Mutating a minibinder against a Caudoviricetes membrane lipoprotein

Target, a membrane lipoprotein from unclassified Caudoviricetes (possibly one domain of it): MLPNLQKSYPVLISSVLLGCGNPVILSESYSTEQQAVVRFLKDNIITLKILTSQQEMLGWVLKCGDGFKHTVAEVGGLSNILTPPKVSGCKVSALVHTHPRVPKGYTVDFFSEEDIKTTYRWNSYILSQENCNIRFGSKLKNRDGTLLGKLKFCK

Starting binder: QDPNSRYRLEILRIDEEKKLAYAVLTRRRDGLKMYPGIPYDPGERLSVEDIDGKSYLVIENKATGKRELYEIPDDDDLVELP

Computed backbone of the complex, before any changes:
Amino acid sequence: MLPNLQKSYPVLISSVLLGCGNPVILSESYSTEQQAVVRFLKDNIITLKILTSQQEMLGWVLKCGDGFKHTVAEVGGLSNILTPPKVSGCKVSALVHTHPRVPKGYTVDFFSEEDIKTTYRWNSYILSQENCNIRFGSKLKNRDGTLLGKLKFCK
Amino acid sequence: QDPNSRYRLEILRIDEEKKLAYAVLTRRRDGLKMYPGIPYDPGERLSVEDIDGKSYLVIENKATGKRELYEIPDDDDLVELP
Repeated sequence: MLPNLQKSYPVLISSVLLGCGNPVILSESYSTEQQAVVRFLKDNIITLKILTSQQEMLGWVLKCGDGFKHTVAEVGGLSNILTPPKVSGCKVSALVHTHPRVPKGYTVDFFSEEDIKTTYRWNSYILSQENCNIRFGSKLKNRDGTLLGKLKFCK
Repeated sequence: QDPNSRYRLEILRIDEEKKLAYAVLTRRRDGLKMYPGIPYDPGERLSVEDIDGKSYLVIENKATGKRELYEIPDDDDLVELP
């Protein structure tokens, strides 16, 4: 507890706050969840070109008051554990993540089994980097979801 | 970084464990901000350059001088909706 920091360096004891993790970085506010998702993808168009076939990009959309903000991208391997951000005054609205470019003969446009389960916790958006398709899913019973459109310059 | 480029790059935070640079790219003409997470290696330098009327994120290997250029799209309509 910060009040128990009785040394001559209250500021130095406050450096314990550095061990609590970094603040969540959020975008500007957008009018809708979908708009925030599209802006998350646009903001990371360069990152998408850099990612390997073993990497996925992931971000969150939070509802903060009347508006929606997205996080900065997280990049990880194919089996990362989902840890939703906690931001005072906001609640998680959606998850957005990418499916990497793949060798021929693989299909990555659709929700995986794990993705389908995730649609029961949050609205979920996927970008297929192979085909640049953006799909939306909520409480899905199958892998299909709803095709929302294509991300230009994705490839 | 080039003060005449159409974008300004600011690094907000570096996650050395995940090798990501969290940045802001600000378009100077109207202040539009993009919040990319850029794959980052400590042996590399990040900058922005304008070349022949286009803006690029430049990733340079410090040891070899090798440069990778990634165009920053200056098109506000990046998603084609059905």

All structures and binding outcomes here are computed predictions, not measurements.

Step 1. The binder's Leu32 grazes target Arg39 and Lys42, and its Met34 rests on target Asp43. Would Leu32Tyr/Met34Asn be worth keeping? Prediction: no, binding declines. Tyr32 hydrogen-bonds to both basic residues and Asn34 still meets Asp43, but binder Tyr35 loses target Ser27. The new bonds apparently fail to offset the pair's costs.

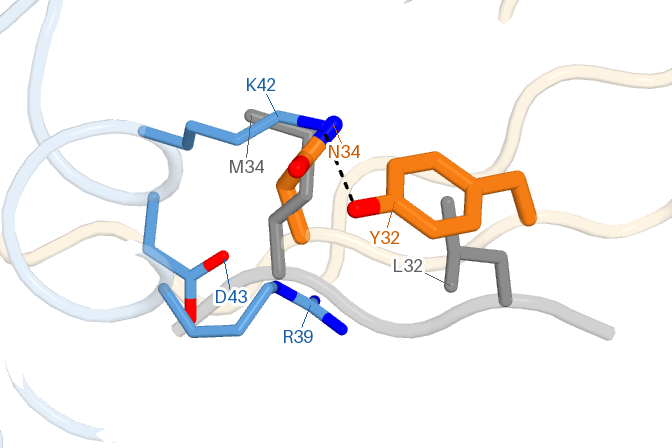
Leu32Tyr/Met34Asn beside target Arg39, Lys42 and Asp43, with old side chains gray, new ones orange and target residues blue. Only one of the repeated predictions is pictured each time, with dashes for its possible hydrogen bonds; the discussion ignores those that don't recur across predictions.

Step 2. The binder's C-terminal Pro82 touches target Leu148. Would you keep Pro82Leu or drop it? Prediction: keep it; binding improves. Leu82 contacts target Leu147 and Leu148 and forms a backbone hydrogen bond with the latter. Unlike proline, leucine has a backbone NH to donate, which probably helps it pair with this hydrophobic strand. This variant becomes the parent sequence.

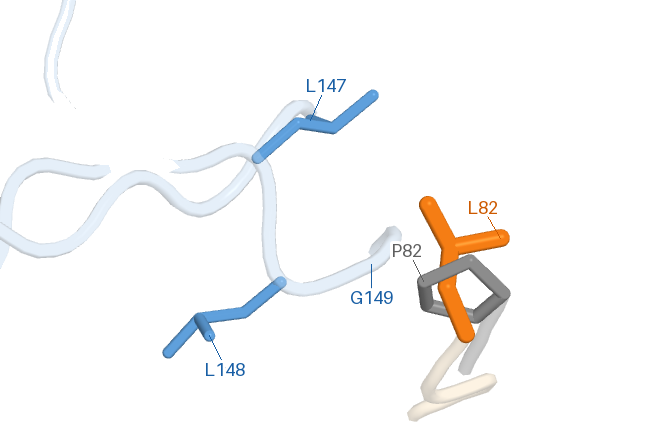
Pro82Leu beside target Leu147, Leu148 and Gly149.

Step 3. In the binder's loops, Lys18 has no lasting target contact and Pro73 lies against target Ile45. Evaluate Lys18Arg/Pro73Glu: better, worse or equivalent? Prediction: a worse binder. Arg18 stays unengaged, Glu73 touches target Ile45 and Phe153, and binder Ile72 loses target Ile46. A carboxylate may suit these nonpolar neighbors poorly.

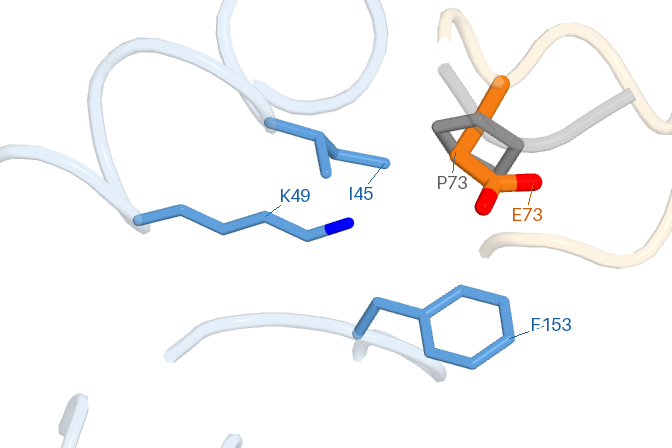
Pro73Glu beside target Ile45, Lys49 and Phe153.

Step 4. Binder Ile59 brushes target Ile50, while binder Asp75 brushes target Lys152 and Phe153. Is Ile59Pro/Asp75Val worth adopting? Prediction: not especially; binding barely changes. Pro59 makes no stable contact, and Val75's backbone bonds to target Lys42. Binder Arg13 and Tyr70 lose target Asn22 and Ile46, respectively, so gains and losses may cancel. The parent sequence stays.

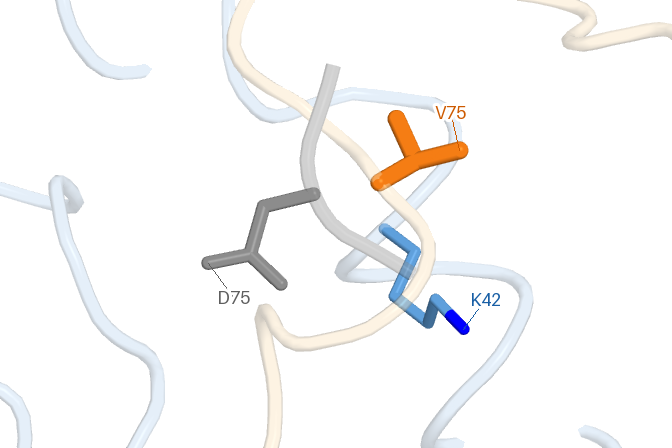
Asp75Val near target Lys42, with the old binder overlaid on the new pose.

Step 5. Binder Tyr70 covers Ile46, Lys49 and Ile50 on a target helix, and binder Val79 meets target Val38 and Lys42. Keep or drop Tyr70Leu/Val79Ile? Prediction: drop it; binding suffers badly. Leu70 gives up Lys49, while Ile79 adds target Ile134 and Leu151. Losing the broad ring or crowding position 79 could be responsible.

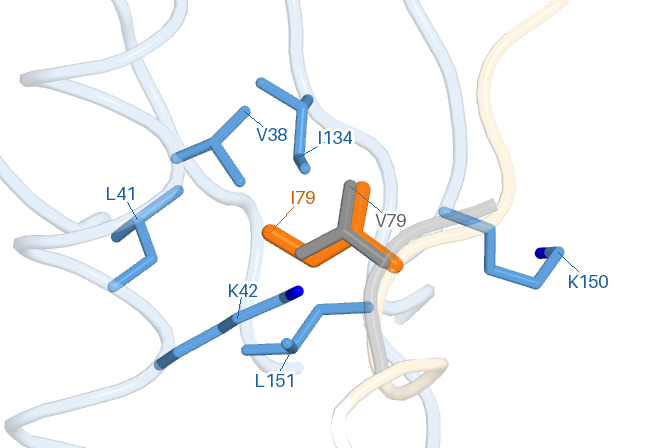
Val79Ile among target Val38, Lys42, Ile134 and Leu151.

Step 6. Pro39, in the binder's third strand, sits against target Thr47 and Ile50. Is Pro39Ser better, worse or equivalent? Prediction: a much worse binder. Serine holds neither contact, and binder Tyr35 loses its backbone bond to target Asp43. Proline's compact, rigid ring probably both fits the helix surface and steadies the strand.

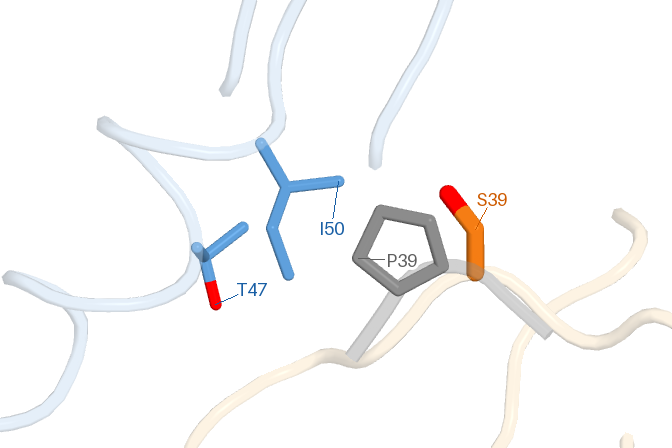
Pro39Ser beside target Thr47 and Ile50.

Step 7. Binder Pro39 touches target Thr47 and Ile50, and binder Asp77 holds target Lys152 by a salt bridge and a backbone hydrogen bond. Would Pro39Met/Asp77Tyr be worth keeping? Prediction: no, binding declines. Met39 retains Ile50 and reaches target Gln55 and Val75 but misses Thr47. Tyr77 forfeits both bonds. Either the lost ring or the lost charge pair could account for it.

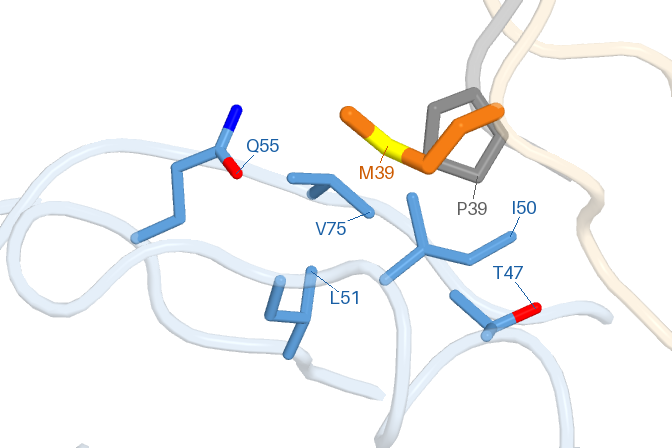
Pro39Met among target Thr47, Ile50, Gln55 and Val75.

Step 8. The ring of binder Tyr70 spans target Ile46, Lys49 and Ile50. Would you keep Tyr70Trp or drop it? Prediction: either way; binding hardly shifts. Tryptophan covers the same residues, suggesting that either aromatic ring serves. The parent sequence retains tyrosine.

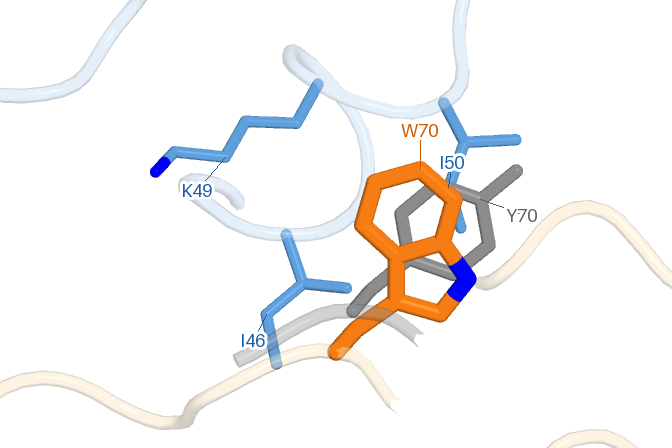
Tyr70Trp against target Ile46, Lys49 and Ile50.

Step 9. Leu78, in a binder loop, leans on target Lys42 and Phe153 and shares a backbone bond with target Lys152. Evaluate Leu78Asp. Prediction: a far worse binder. Aspartate only skims the lysines, and the backbone bond disappears. Despite the positive charges nearby, this site seems to need a hydrophobic group against the phenyl ring and Lys42's carbon chain.

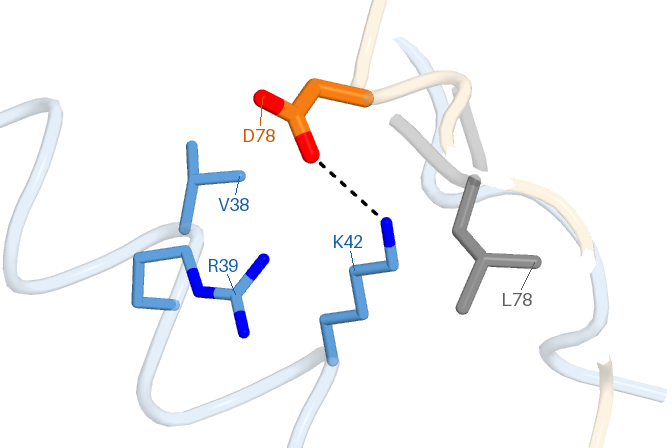
Leu78Asp near target Val38, Arg39 and Lys42, with the old binder overlaid on the new pose.

Step 10. Binder Met34 touches target Asp43, and binder Gly37 bonds through its backbone to target Asn44 and Thr47. Is Met34Tyr/Gly37Gln worth adopting? Prediction: no, binding weakens. The binder shifts, placing Tyr34 on target Ile45 and Ile46. Gln37 keeps Thr47 and bonds to target Ala73's backbone but loses Asn44, while binder Arg13 leaves target Asn22 and Ile25. The added bulk may prevent the original seating.

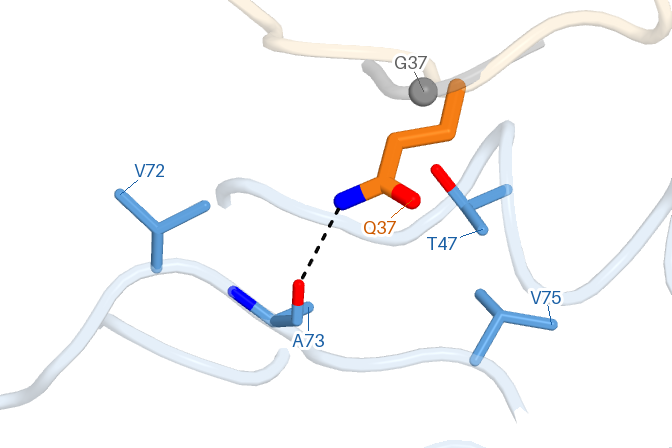
Gly37Gln near target Thr47, Val72, Ala73 and Val75, with the old binder overlaid on the new pose.

Step 11. Binder Pro39 contacts target Thr47 and Ile50, and binder Leu82 contacts target Leu147 and Leu148. Keep or drop Pro39Lys/Leu82Ala? Prediction: drop it; binding falls sharply. Lys39 touches only Ile50, and Ala82 preserves the backbone bond to Leu148 without the side-chain packing. Both sites lose nonpolar contact, so both may contribute.

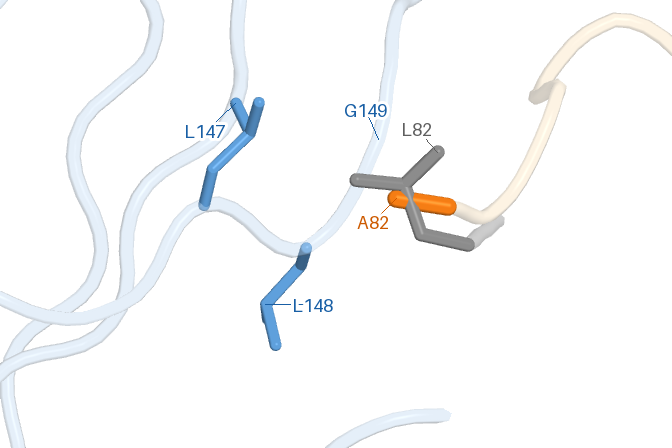
Leu82Ala beside target Leu147, Leu148 and Gly149.

Step 12. Binder Pro36 lightly touches target Asp43, Asn44 and Thr47, and binder Glu80 pairs backbones with target Lys150. Is Pro36Tyr/Glu80Arg better, worse or equivalent? Prediction: much worse. Tyr36 bonds to Asp43's backbone and presses on target Asp43, Asn44 and Ile46, while Arg80 keeps the pairing. These contacts do not explain the drop, though arginine may be unwelcome near target Lys150 and Lys152.

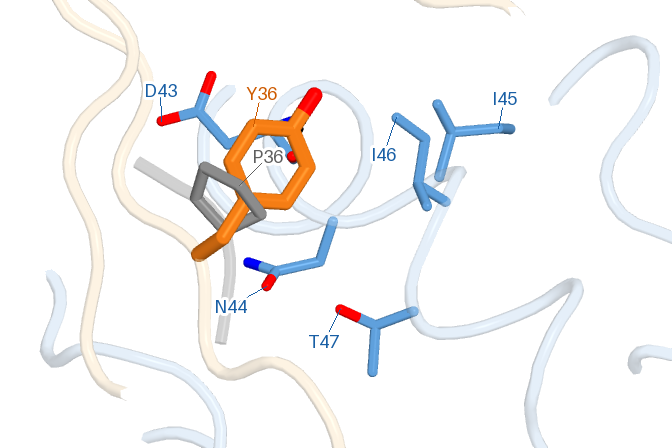
Pro36Tyr beside target Asp43, Asn44, Ile46 and Thr47.

Step 13. Binder Leu32 grazes target Arg39, and binder Gly37 bonds to target Asn44 and Thr47. Would Leu32Phe/Gly37Leu be worth keeping? Prediction: no, binding declines steeply. Phe32 settles on Arg39, and Leu37 meets target Ala73, Glu74 and Val75 but loses Asn44. Binder Arg13 again leaves target Asn22 and Ile25. The resemblance to step 10 suggests little room at position 37, although neither step isolates it.

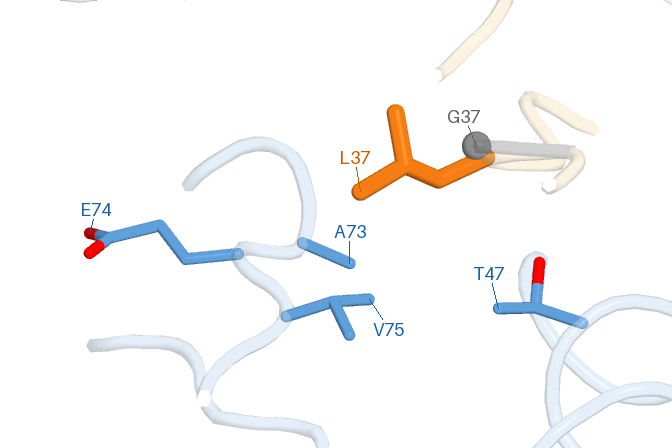
Gly37Leu near target Thr47, Ala73, Glu74 and Val75, with the old binder overlaid on the new pose.

Step 14. Binder Lys33 makes a backbone bond to target Arg39, and binder Leu81 skims target Gln34, Val38, Leu148 and Gly149. Keep or drop Lys33Tyr/Leu81Tyr? Prediction: drop it; binding suffers. Tyr33 retains the bond and adds target Tyr9, while Tyr81 remains peripheral. Binder Tyr22, Val79 and Leu82 lose packing against target Ile25, Lys42 and Leu148, respectively, which may outweigh the gains.

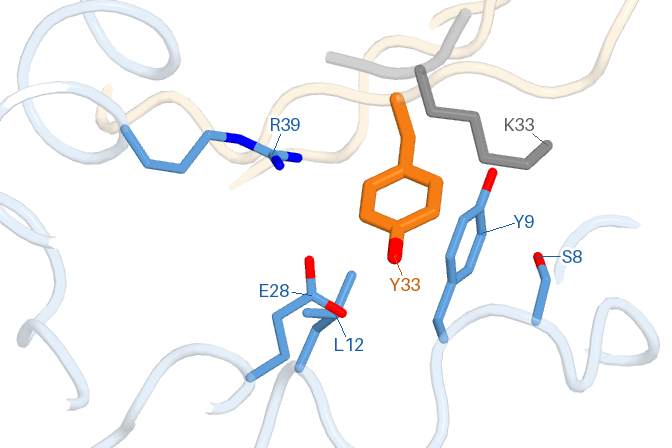
Lys33Tyr near target Tyr9, Glu28 and Arg39.

Step 15. Binder Pro36 makes only glancing contact with target Asp43, Asn44 and Thr47. Evaluate Pro36Arg. Prediction: a worse binder. Arginine lies against Asp43 and bonds to its backbone, but binder Tyr70 loses target Lys49. A large cation may fit poorly beside a helix that already carries several positive charges.

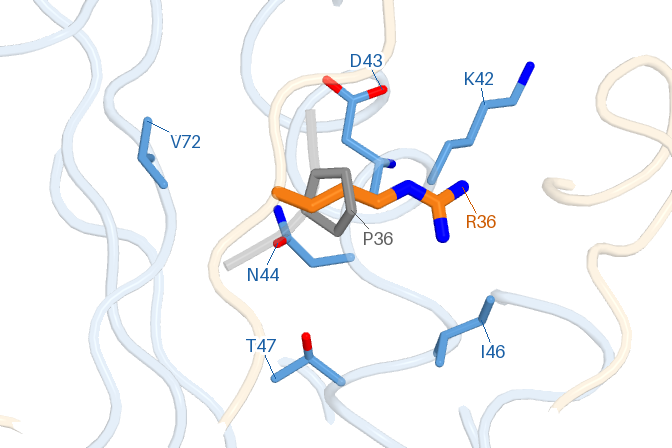
Pro36Arg near target Lys42, Asp43, Asn44 and Thr47.

Step 16. Binder Pro36 brushes target Asp43, Asn44 and Thr47, while binder Arg45 has no lasting target contact. Is Pro36Gln/Arg45Glu worth adopting? Prediction: yes, binding improves. Gln36 bonds to Asp43's backbone, and Glu45 stays off the interface. Binder Tyr22 gains a hydrogen bond to target Glu74, and binder Tyr35 adds target Leu26 and Asn44. Tyr36 and Arg36 also bonded to Asp43, so better seating or the charge reversal may matter more than that bond. Both mutations enter the parent sequence.

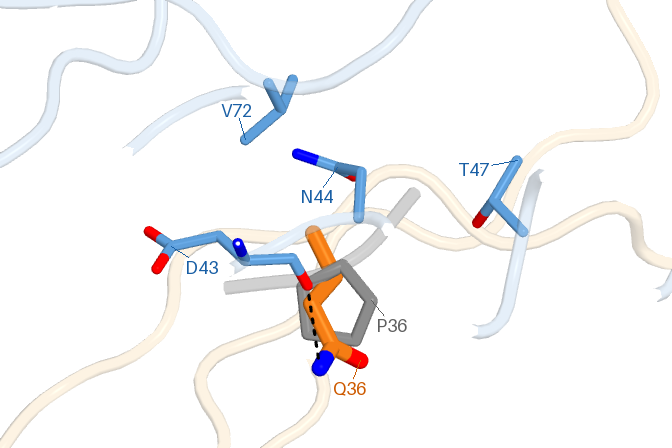
Pro36Gln near target Asp43, Asn44, Thr47 and Val72.

Step 17. Binder Gln36 bonds to the backbone of target Asp43, and Lys62, in a binder loop, makes no stable target contact. Keep or drop Gln36Met/Lys62Pro? Prediction: either way; binding stays about level. Met36 loses the bond and only grazes the target, while Pro62 remains unengaged. The bond therefore looks dispensable, and the parent sequence stands.

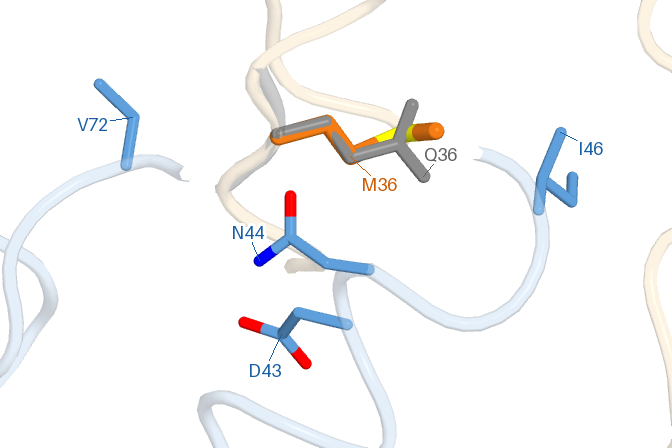
Gln36Met near target Asp43, Asn44, Ile46 and Val72.

The best design carries Pro36Gln/Arg45Glu/Pro82Leu. It has a confidently modelled interface and is predicted to bind far better than the starting binder.

Final binder: QDPNSRYRLEILRIDEEKKLAYAVLTRRRDGLKMYQGIPYDPGEELSVEDIDGKSYLVIENKATGKRELYEIPDDDDLVELL

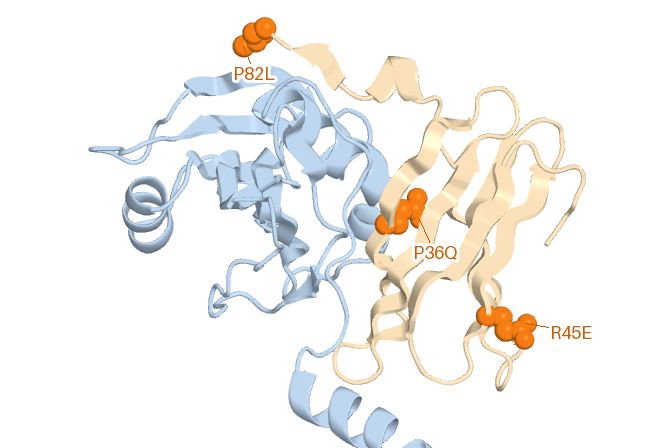
The final complex, with the target pale blue, the binder pale orange and side chains that differ from the start as orange spheres.

Against the target's helix, the predictions favor proline at binder position 39 for Thr47 and Ile50, and an aromatic ring at 70 over Ile46, Lys49 and Ile50. The binder backbone at 35 and 37 bonds to target Asp43, Asn44 and Thr47, with glycine apparently preferred at 37. Neutral, flexible glutamine or methionine suits 36, at least alongside binder Glu45. Binder Leu12, Arg13, Leu20 and Tyr22, never mutated, cover the target loops around Ile25 and Val72 and the adjoining Glu74 and Val75.

In the binder's tail, the predictions favor hydrophobic Leu78 against target Lys42 and Ile45, and Leu82 against target Leu147 and Leu148. Positions 78, 80 and 82 pair backbones with target Lys152, Lys150 and Leu148. The clearest things to avoid are serine at 39, aspartate at 78 and arginine at 36. Paired mutations also caution against bulk at 37 and against giving up the acidic residues at 77 and 80 near the target's lysines.